Designing a nanobody against a PAS domain-containing protein

The target is a PAS domain-containing protein from Hyphomicrobiales.

Target sequence: MTPFALPEKLDRDLVPVQSYWDGLRRAGNEMPFWDDVKQPVLEELGTGALLIDVFAQPERFRFNFLSRALNQGAASTLKGRFADEGALPHPFEYLRAQASAAVEARKPTYYRHEGDGGYARLLLPMWGDGRISMLLGAISSV

Starting nanobody, numbered sequentially along its chain: QVQLVESGGGLVQPGRSLRLSCAASGYDVSVLIMAWYRQAPGKQRELVASILPAGRTKYADSVKGRFTISRDNGKNTVYLQMNSLKPEDTAVYYCNVRQFDYWGQGTQVTVSS

The two are predicted to dock like this:
Amino acid sequence: MTPFALPEKLDRDLVPVQSYWDGLRRAGNEMPFWDDVKQPVLEELGTGALLIDVFAQPERFRFNFLSRALNQGAASTLKGRFADEGALPHPFEYLRAQASAAVEARKPTYYRHEGDGGYARLLLPMWGDGRISMLLGAISSV
Amino acid sequence: QVQLVESGGGLVQPGRSLRLSCAASGYDVSVLIMAWYRQAPGKQRELVASILPAGRTKYADSVKGRFTISRDNGKNTVYLQMNSLKPEDTAVYYCNVRQFDYWGQGTQVTVSS
């Protein structure tokens, strides 16, 4: 029931992004509005950060923004592409499943990839236009 | 909410040193982008130094080699060590949290004979 549940102790390099997301929440709301996010702040945090558009009927996910730390190699071609249009490169294994879980649970989600090239990925839902319409993501090497 | 309390300003002679402190509450400084800005009379506010969560620092060209920003996570405080002070460093110094655009009230630094 919790394949993408947060760990008891979040990876050190992911904490600044989670803290930013949490600090943008308005009083009483379970998640921030996506239009309160400032992309320059995501760049200054230094963690590999991304924004993903969330569509409904059908559910689809589109890469909107990747910070410089993440926007390298194969990832440099992802902006504007849907996550369901072909195989996703490392470090986007299981991205669609995690994103869908974040939308369904209306909560932060976490995925850890073990082994060589291991990483941890945080996906955080955000509100807009009466629904979850964007995810804030962060990826850190482990 | 983040609250910022600045201290350590004062009147000093040229060539001397001061250390400014910015005590934060409401958030752990280790996850914040903390910055010092200054504003001299009649001038625009300018970035002096910043420190990122990972510890990387940036400095304005006019203070490089003389000023050092640092962080003490145990005291939840950010410092600006200002060495070799010049009359041109005279300003109100402000602590800032970049993520949420929170500002302290400022502390006056005056460098004068």
């Amino acid at each position: 029931m919790t394949p993408f549940a947060l760990p008891e102790k979040l990876d050190r390099d992911l904490v600044p992004v989670q803290s930013y997301w949490d600090g943008l929440r308005r009083a009483g709301n379970e998640m921030p509005f996506w239009d309160d996010v400032k992309q320059p702040v995501l760049e200054e945090l230094g963690t590999g950060a991304l924004l993903i558009d969330v569509f409904a009927q059908p559910e689809r996910f589109r890469f909107n923004f990747l910070s410089r730390a993440l926007n390298q190699g194969a990832a440099s071609t992802l902006k504007g592409r849907f996550a369901d249009e072909g195989a996703l490169p490392h470090p986007f294994e299981y991205l669609r499943a995690q994103a869908s879980a974040a939308v369904e649970a209306r909560k932060p989600t976490y995925y850890r990839h073990e082994g060589d090239g291991g990483y941890a990925r945080l996906l955080l839902p955000m509100w807009g236009d009466g629904r979850i319409s964007m995810l804030l993501g962060a990826i850190s090497s482990v | 909410q983040v609250q910022l309390v600045e201290s350590g300003g004062g009147l000093v002679q040229p060539g001397r040193s001061l250390r400014l402190s910015c005590a934060a509450s409401g958030y752990d400084v280790s996850v914040l982008i903390m910055a010092w800005y200054r504003q001299a009379p009649g001038k625009q506010r300018e970035l002096v130094a910043s420190i990122l969560p990972a510890g990387r620092t940036k400095y304005a060209d006019s203070v490089k080699g003389r000023f050092t920003i640092s962080r003490d996570n145990g005291k939840n405080t950010v410092y600006l060590q200002m060495n070799s002070l010049k009359p041109e460093d005279t300003a109100v110094y402000y602590c800032n949290v970049r993520q949420f655009d929170y500002w302290g009230q400022g502390t006056q630094v005056t460098v004068s004979s």

Every structure and outcome here is a computational prediction, and none has been measured.

In the nanobody's CDR1, Tyr27 lies against target Ser19 and Gly23 and hydrogen-bonds to their backbone, while Ile33 touches target Glu44 and Leu45. What do Y27W and I33L do together?

The pair is predicted to be severely damaging, so the starting design remains the current lead. The model cannot place this mutant reliably, and the blame cannot be divided between the substitutions.

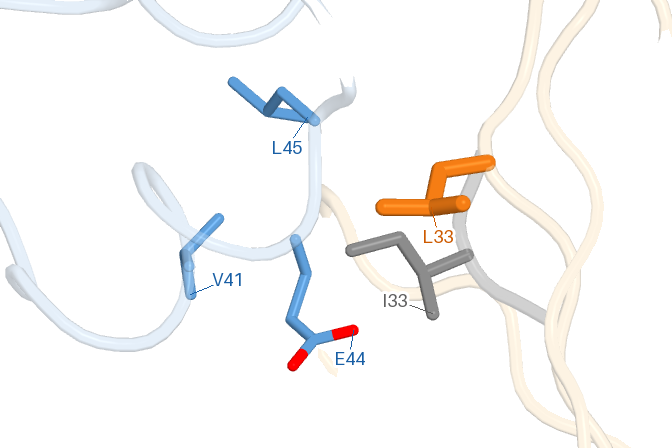
I33L is shown near target Val41, Glu44 and Leu45, with the old side chain gray, the new one orange and target residues blue. In every panel, a dashed line is a polar contact in that particular model; the discussion ignores those that don't recur across predictions.

What if I33T alone alters the side chain that meets target Glu44 and Leu45?

This is expected to reduce affinity sharply. No dependable binding arrangement emerges, but the smaller, more polar threonine probably covers the target's leucine poorly.

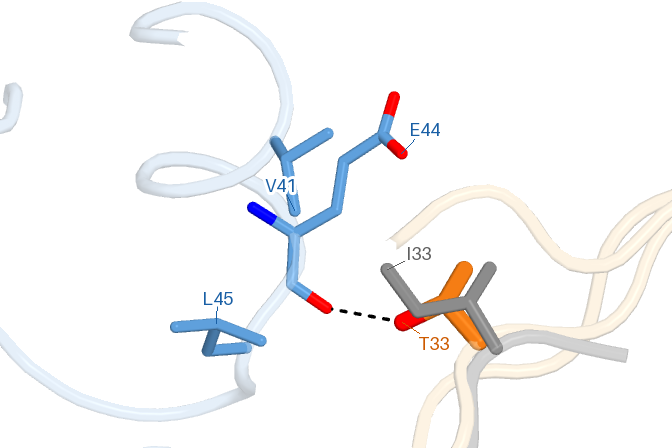
I33T appears with target Val41, Glu44 and Leu45.

Phe100, in CDR3, rests on a target helix at Tyr20, Gly23 and Leu24. How does F100L fare alongside Y27V, which replaces the tyrosine bonded to that helix?

The combination is predicted to be very harmful, and its position on the target is uncertain. Losing either aromatic ring could be responsible.

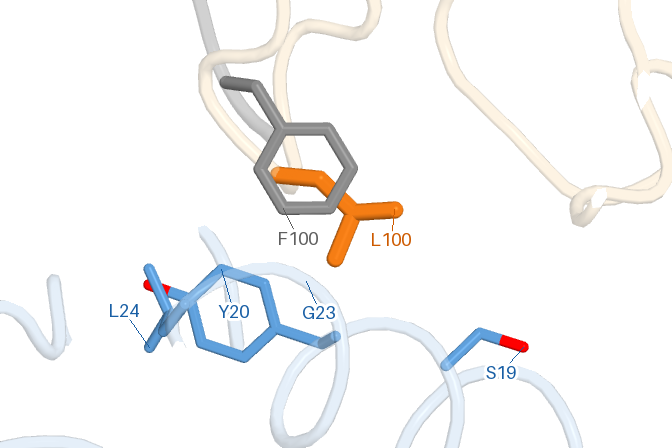
F100L is drawn beside target Ser19, Tyr20, Gly23 and Leu24.

Leu52, in CDR2, only grazes target Glu44. What follows from L52F?

The substitution is predicted to be advantageous, and this mutant becomes the current lead. Phe52 settles against target Glu44, perhaps because its broad ring reaches the glutamate's carbon atoms more easily.

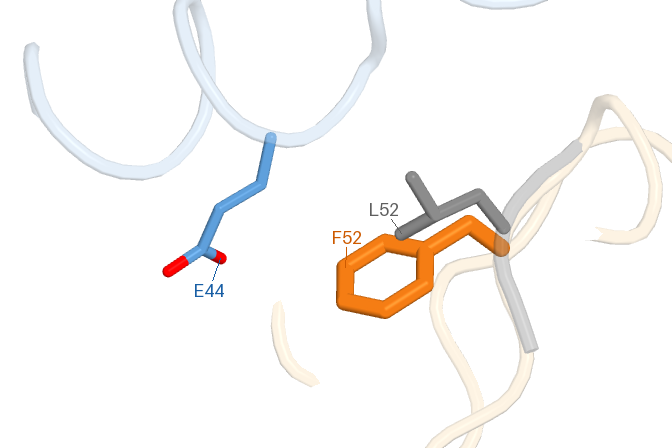
L52F is shown with target Glu44.

Gln99, in CDR3, sits among target Tyr20, Val41 and Leu45. How does Q99V affect the new lead?

A large loss of affinity is expected, with no trustworthy placement. Although the surroundings are hydrophobic, valine may be too short to span them.

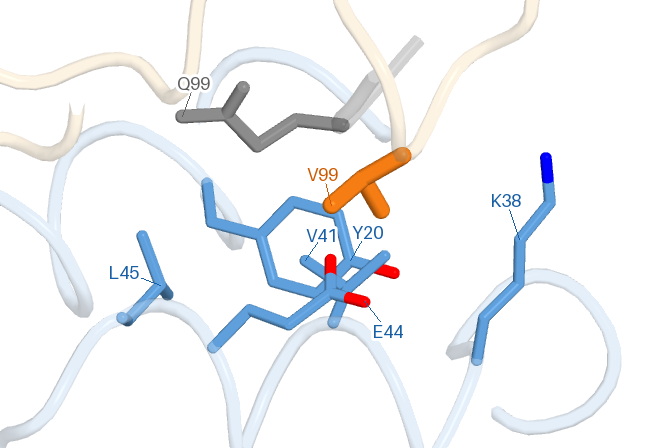
Q99V is overlaid on the earlier complex near target Tyr20, Val41 and Leu45.

In the current lead, Tyr27 touches target Ser19 and hydrogen-bonds to the backbone of target Gly23. What does Y27F do?

It is predicted to be severely damaging, and the model finds no convincing complex. Since phenylalanine lacks only the hydroxyl, that hydrogen bond is probably an important anchor.

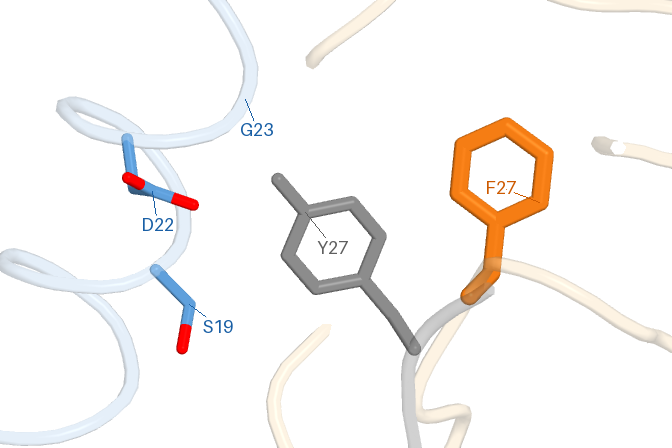
Y27F is laid onto the earlier complex beside target Ser19, Asp22 and Gly23.

The binder's Phe100 now contacts target Tyr20 and Gly23. What happens with F100L by itself?

Even with Tyr27 intact, the substitution is predicted to be very harmful. Its contacts cannot be established, but a flat ring plausibly covers the helix surface at the glycine better than branched leucine does.

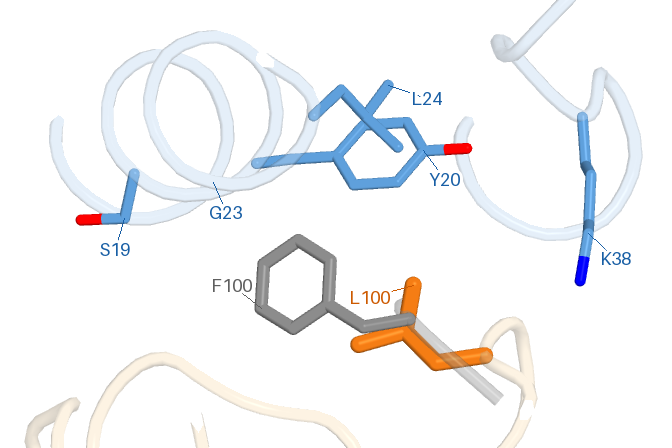
F100L is superimposed on the earlier complex near target Tyr20, Gly23 and Leu24.

How does Q99H fare where the binder's glutamine meets target Tyr20, Val41 and Leu45?

Histidine is expected to reduce affinity greatly, and the mutant has no well-defined position. Polarity alone seems insufficient, and a rigid ring may not fit where flexible glutamine does.

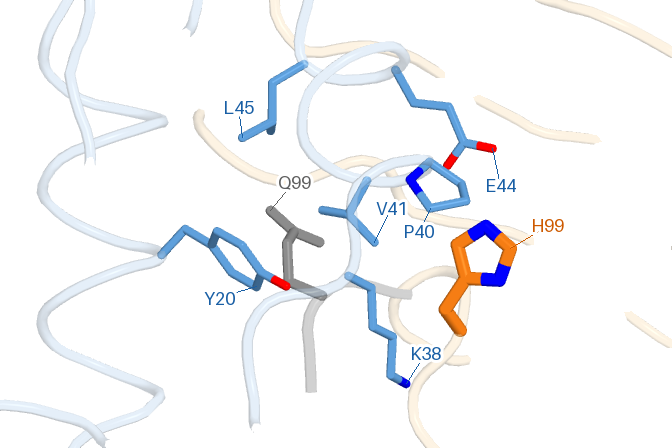
Q99H is set into the earlier complex among target Tyr20, Val41 and Leu45.

Val31 in CDR1 touches target Val15 and Pro16, and Pro53 in CDR2 touches the same proline. What comes of V31W with P53F?

Together they are predicted to be highly damaging, leaving no reliable structure. Two large rings may crowd the area around target Pro16, though either might be enough.

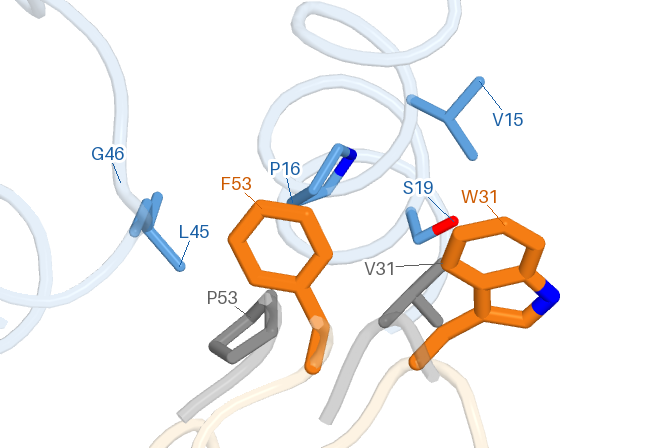
V31W and P53F appear with target Val15, Pro16, Ser19, Leu45 and Gly46.

What about V31Y alone, at the binder position facing target Val15 and Pro16?

This is predicted to be harmful, though less so than the preceding pair. Tyr31 touches the same target residues as valine, so its extra bulk gains no new partner and may fit more awkwardly.

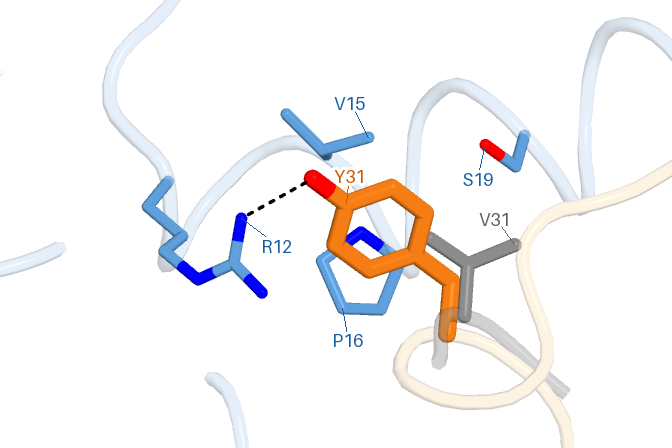
V31Y is drawn with target Arg12, Val15, Pro16 and Ser19.

The binder's Ile33 still lies against target Glu44 and Leu45. What does I33K do by introducing a positive charge?

Lysine is expected to reduce affinity steeply. No credible complex forms in the model, despite the nearby glutamate. Taken with I33T, this suggests that the position needs nonpolar packing.

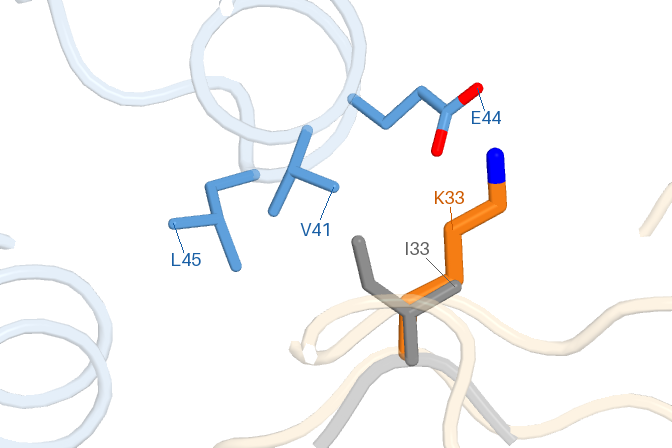
I33K is overlaid on the earlier complex near target Val41, Glu44 and Leu45.

What if Q99F gives the binder phenylalanine in place of the glutamine touching target Tyr20, Val41 and Leu45?

It is predicted to be severely damaging, again without a dependable placement. Valine, histidine and phenylalanine all fare badly, which points to a need for glutamine's slender shape or its amide.

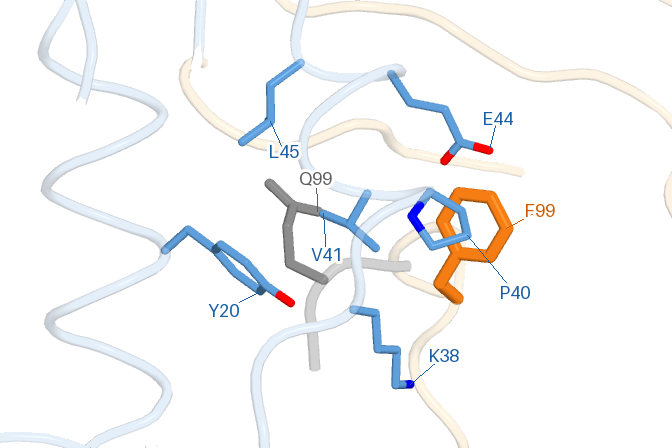
Q99F is laid onto the earlier complex beside target Tyr20, Val41 and Leu45.

In CDR2, Pro53 contacts target Pro16, while Ala54 has no consistent partner. How do P53I and A54K fare together?

The pair is expected to enhance affinity, and both join Phe52 in the current lead. Ile53 reaches target Pro16 and Leu45, while Lys54 forms a salt bridge with target Asp13 and rests against target Gly46. Elsewhere in the binder, Arg56 takes over from Arg98 as the salt-bridge partner of target Glu44, and Ile33 loses touch with target Leu45. Hydrophobic packing and charge pairing may both contribute, so neither substitution earns sole credit.

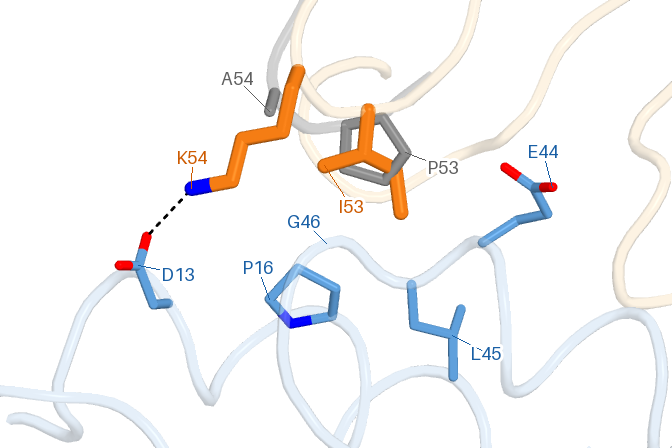
P53I and A54K are shown with target Asp13, Pro16, Glu44, Leu45 and Gly46.

With the binder's Ile53 spanning target Pro16 and Leu45, what is the effect of I53A?

Alanine is predicted to be very harmful, and the binding arrangement becomes uncertain. A lone methyl group probably cannot bridge those residues, and Lys54 does not make up for it.

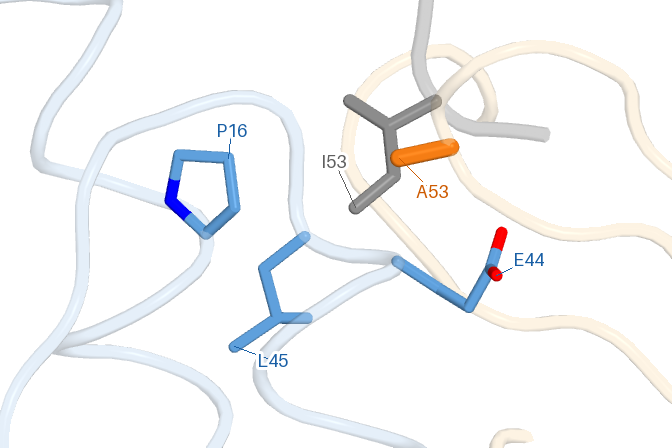
I53A appears beside target Pro16, Glu44 and Leu45.

How does I53V compare, trimming one carbon from the binder side chain between target Pro16 and Leu45?

It is expected to reduce affinity, though less drastically than alanine. Valine keeps both contacts but presumably fills the space less snugly, so Ile53 stays.

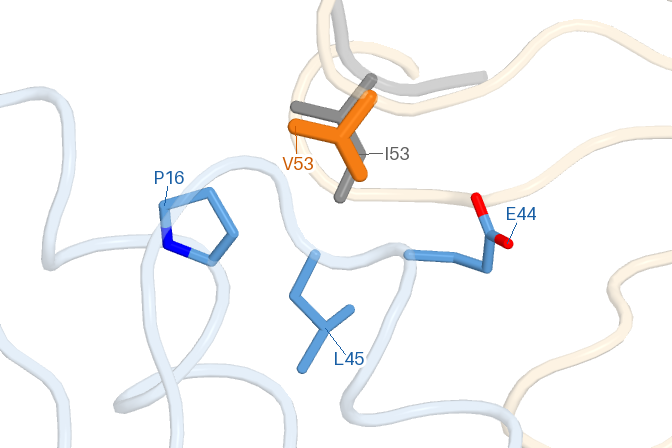
I53V is drawn near target Pro16, Glu44 and Leu45.

The binder's Phe52 lies against target Glu44. What happens with F52P?

Proline is predicted to be tolerated, with no clear change, and the current lead keeps Phe52. Pro52 makes no lasting contact, and the salt bridge to target Glu44 passes from binder Arg56 back to Arg98. The ring that helped earlier seems dispensable here, perhaps because Ile53 and Lys54 now secure CDR2.

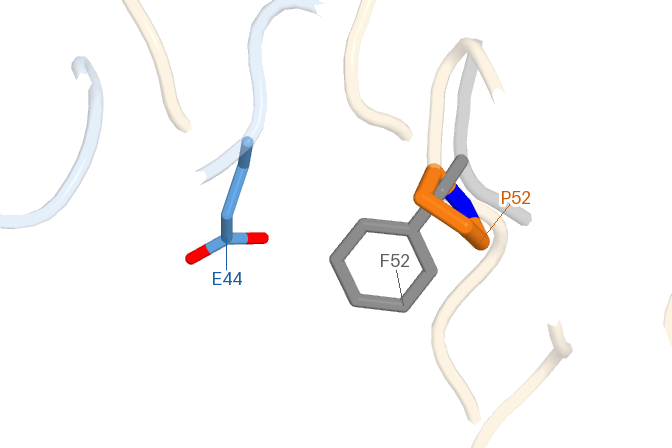
F52P is shown beside target Glu44.

In the current lead, Arg98 of CDR3 merely brushes Lys38 in a target loop. What does R98Y do?

Tyrosine is predicted to be helpful and is kept. It packs against target Val41, probably adding hydrophobic contact at little cost, since binder Arg56 already pairs with target Glu44.

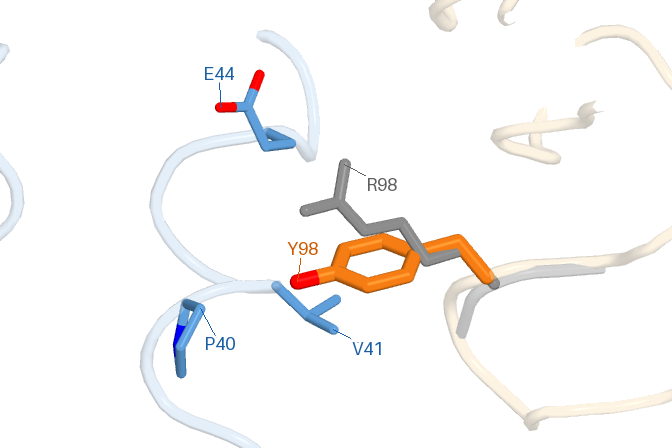
R98Y appears with target Pro40, Val41 and Glu44.

The best design overall carries L52F, P53I, A54K and R98Y. It is predicted to bind far better than the starting nanobody, although confidence in its modelled interface is only moderate.

Final sequence: QVQLVESGGGLVQPGRSLRLSCAASGYDVSVLIMAWYRQAPGKQRELVASIFIKGRTKYADSVKGRFTISRDNGKNTVYLQMNSLKPEDTAVYYCNVYQFDYWGQGTQVTVSS

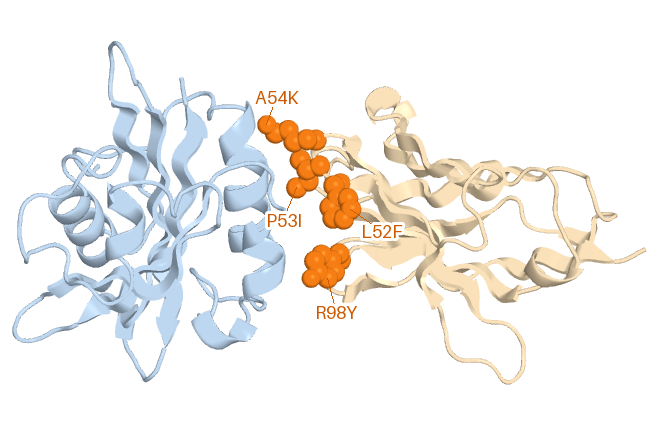
The whole final complex shows the target in pale blue and the binder in pale orange, with side chains that differ from the start as orange spheres.

Against this target, the predictions favor a binder that holds the helix around target Gly23 with two aromatic residues: Tyr27, whose hydroxyl appears to bond to the backbone, and Phe100. They also favor Gln99 between target Tyr20 and Val41, with Tyr98 against that same valine. Aliphatic side chains suit binder positions 31, 33 and 53, with valine at the first and isoleucine at the other two. The favored design meets target Asp13 and Glu44 with Lys54 and Arg56, though neither charge is tested alone, and position 52 appears more forgiving.

The predictions argue against removing the binder's hydroxyl at 27 or its ring at 100, replacing Gln99 with valine or a ring, putting a polar or charged residue at 33, placing a large aromatic at 31, or shortening Ile53.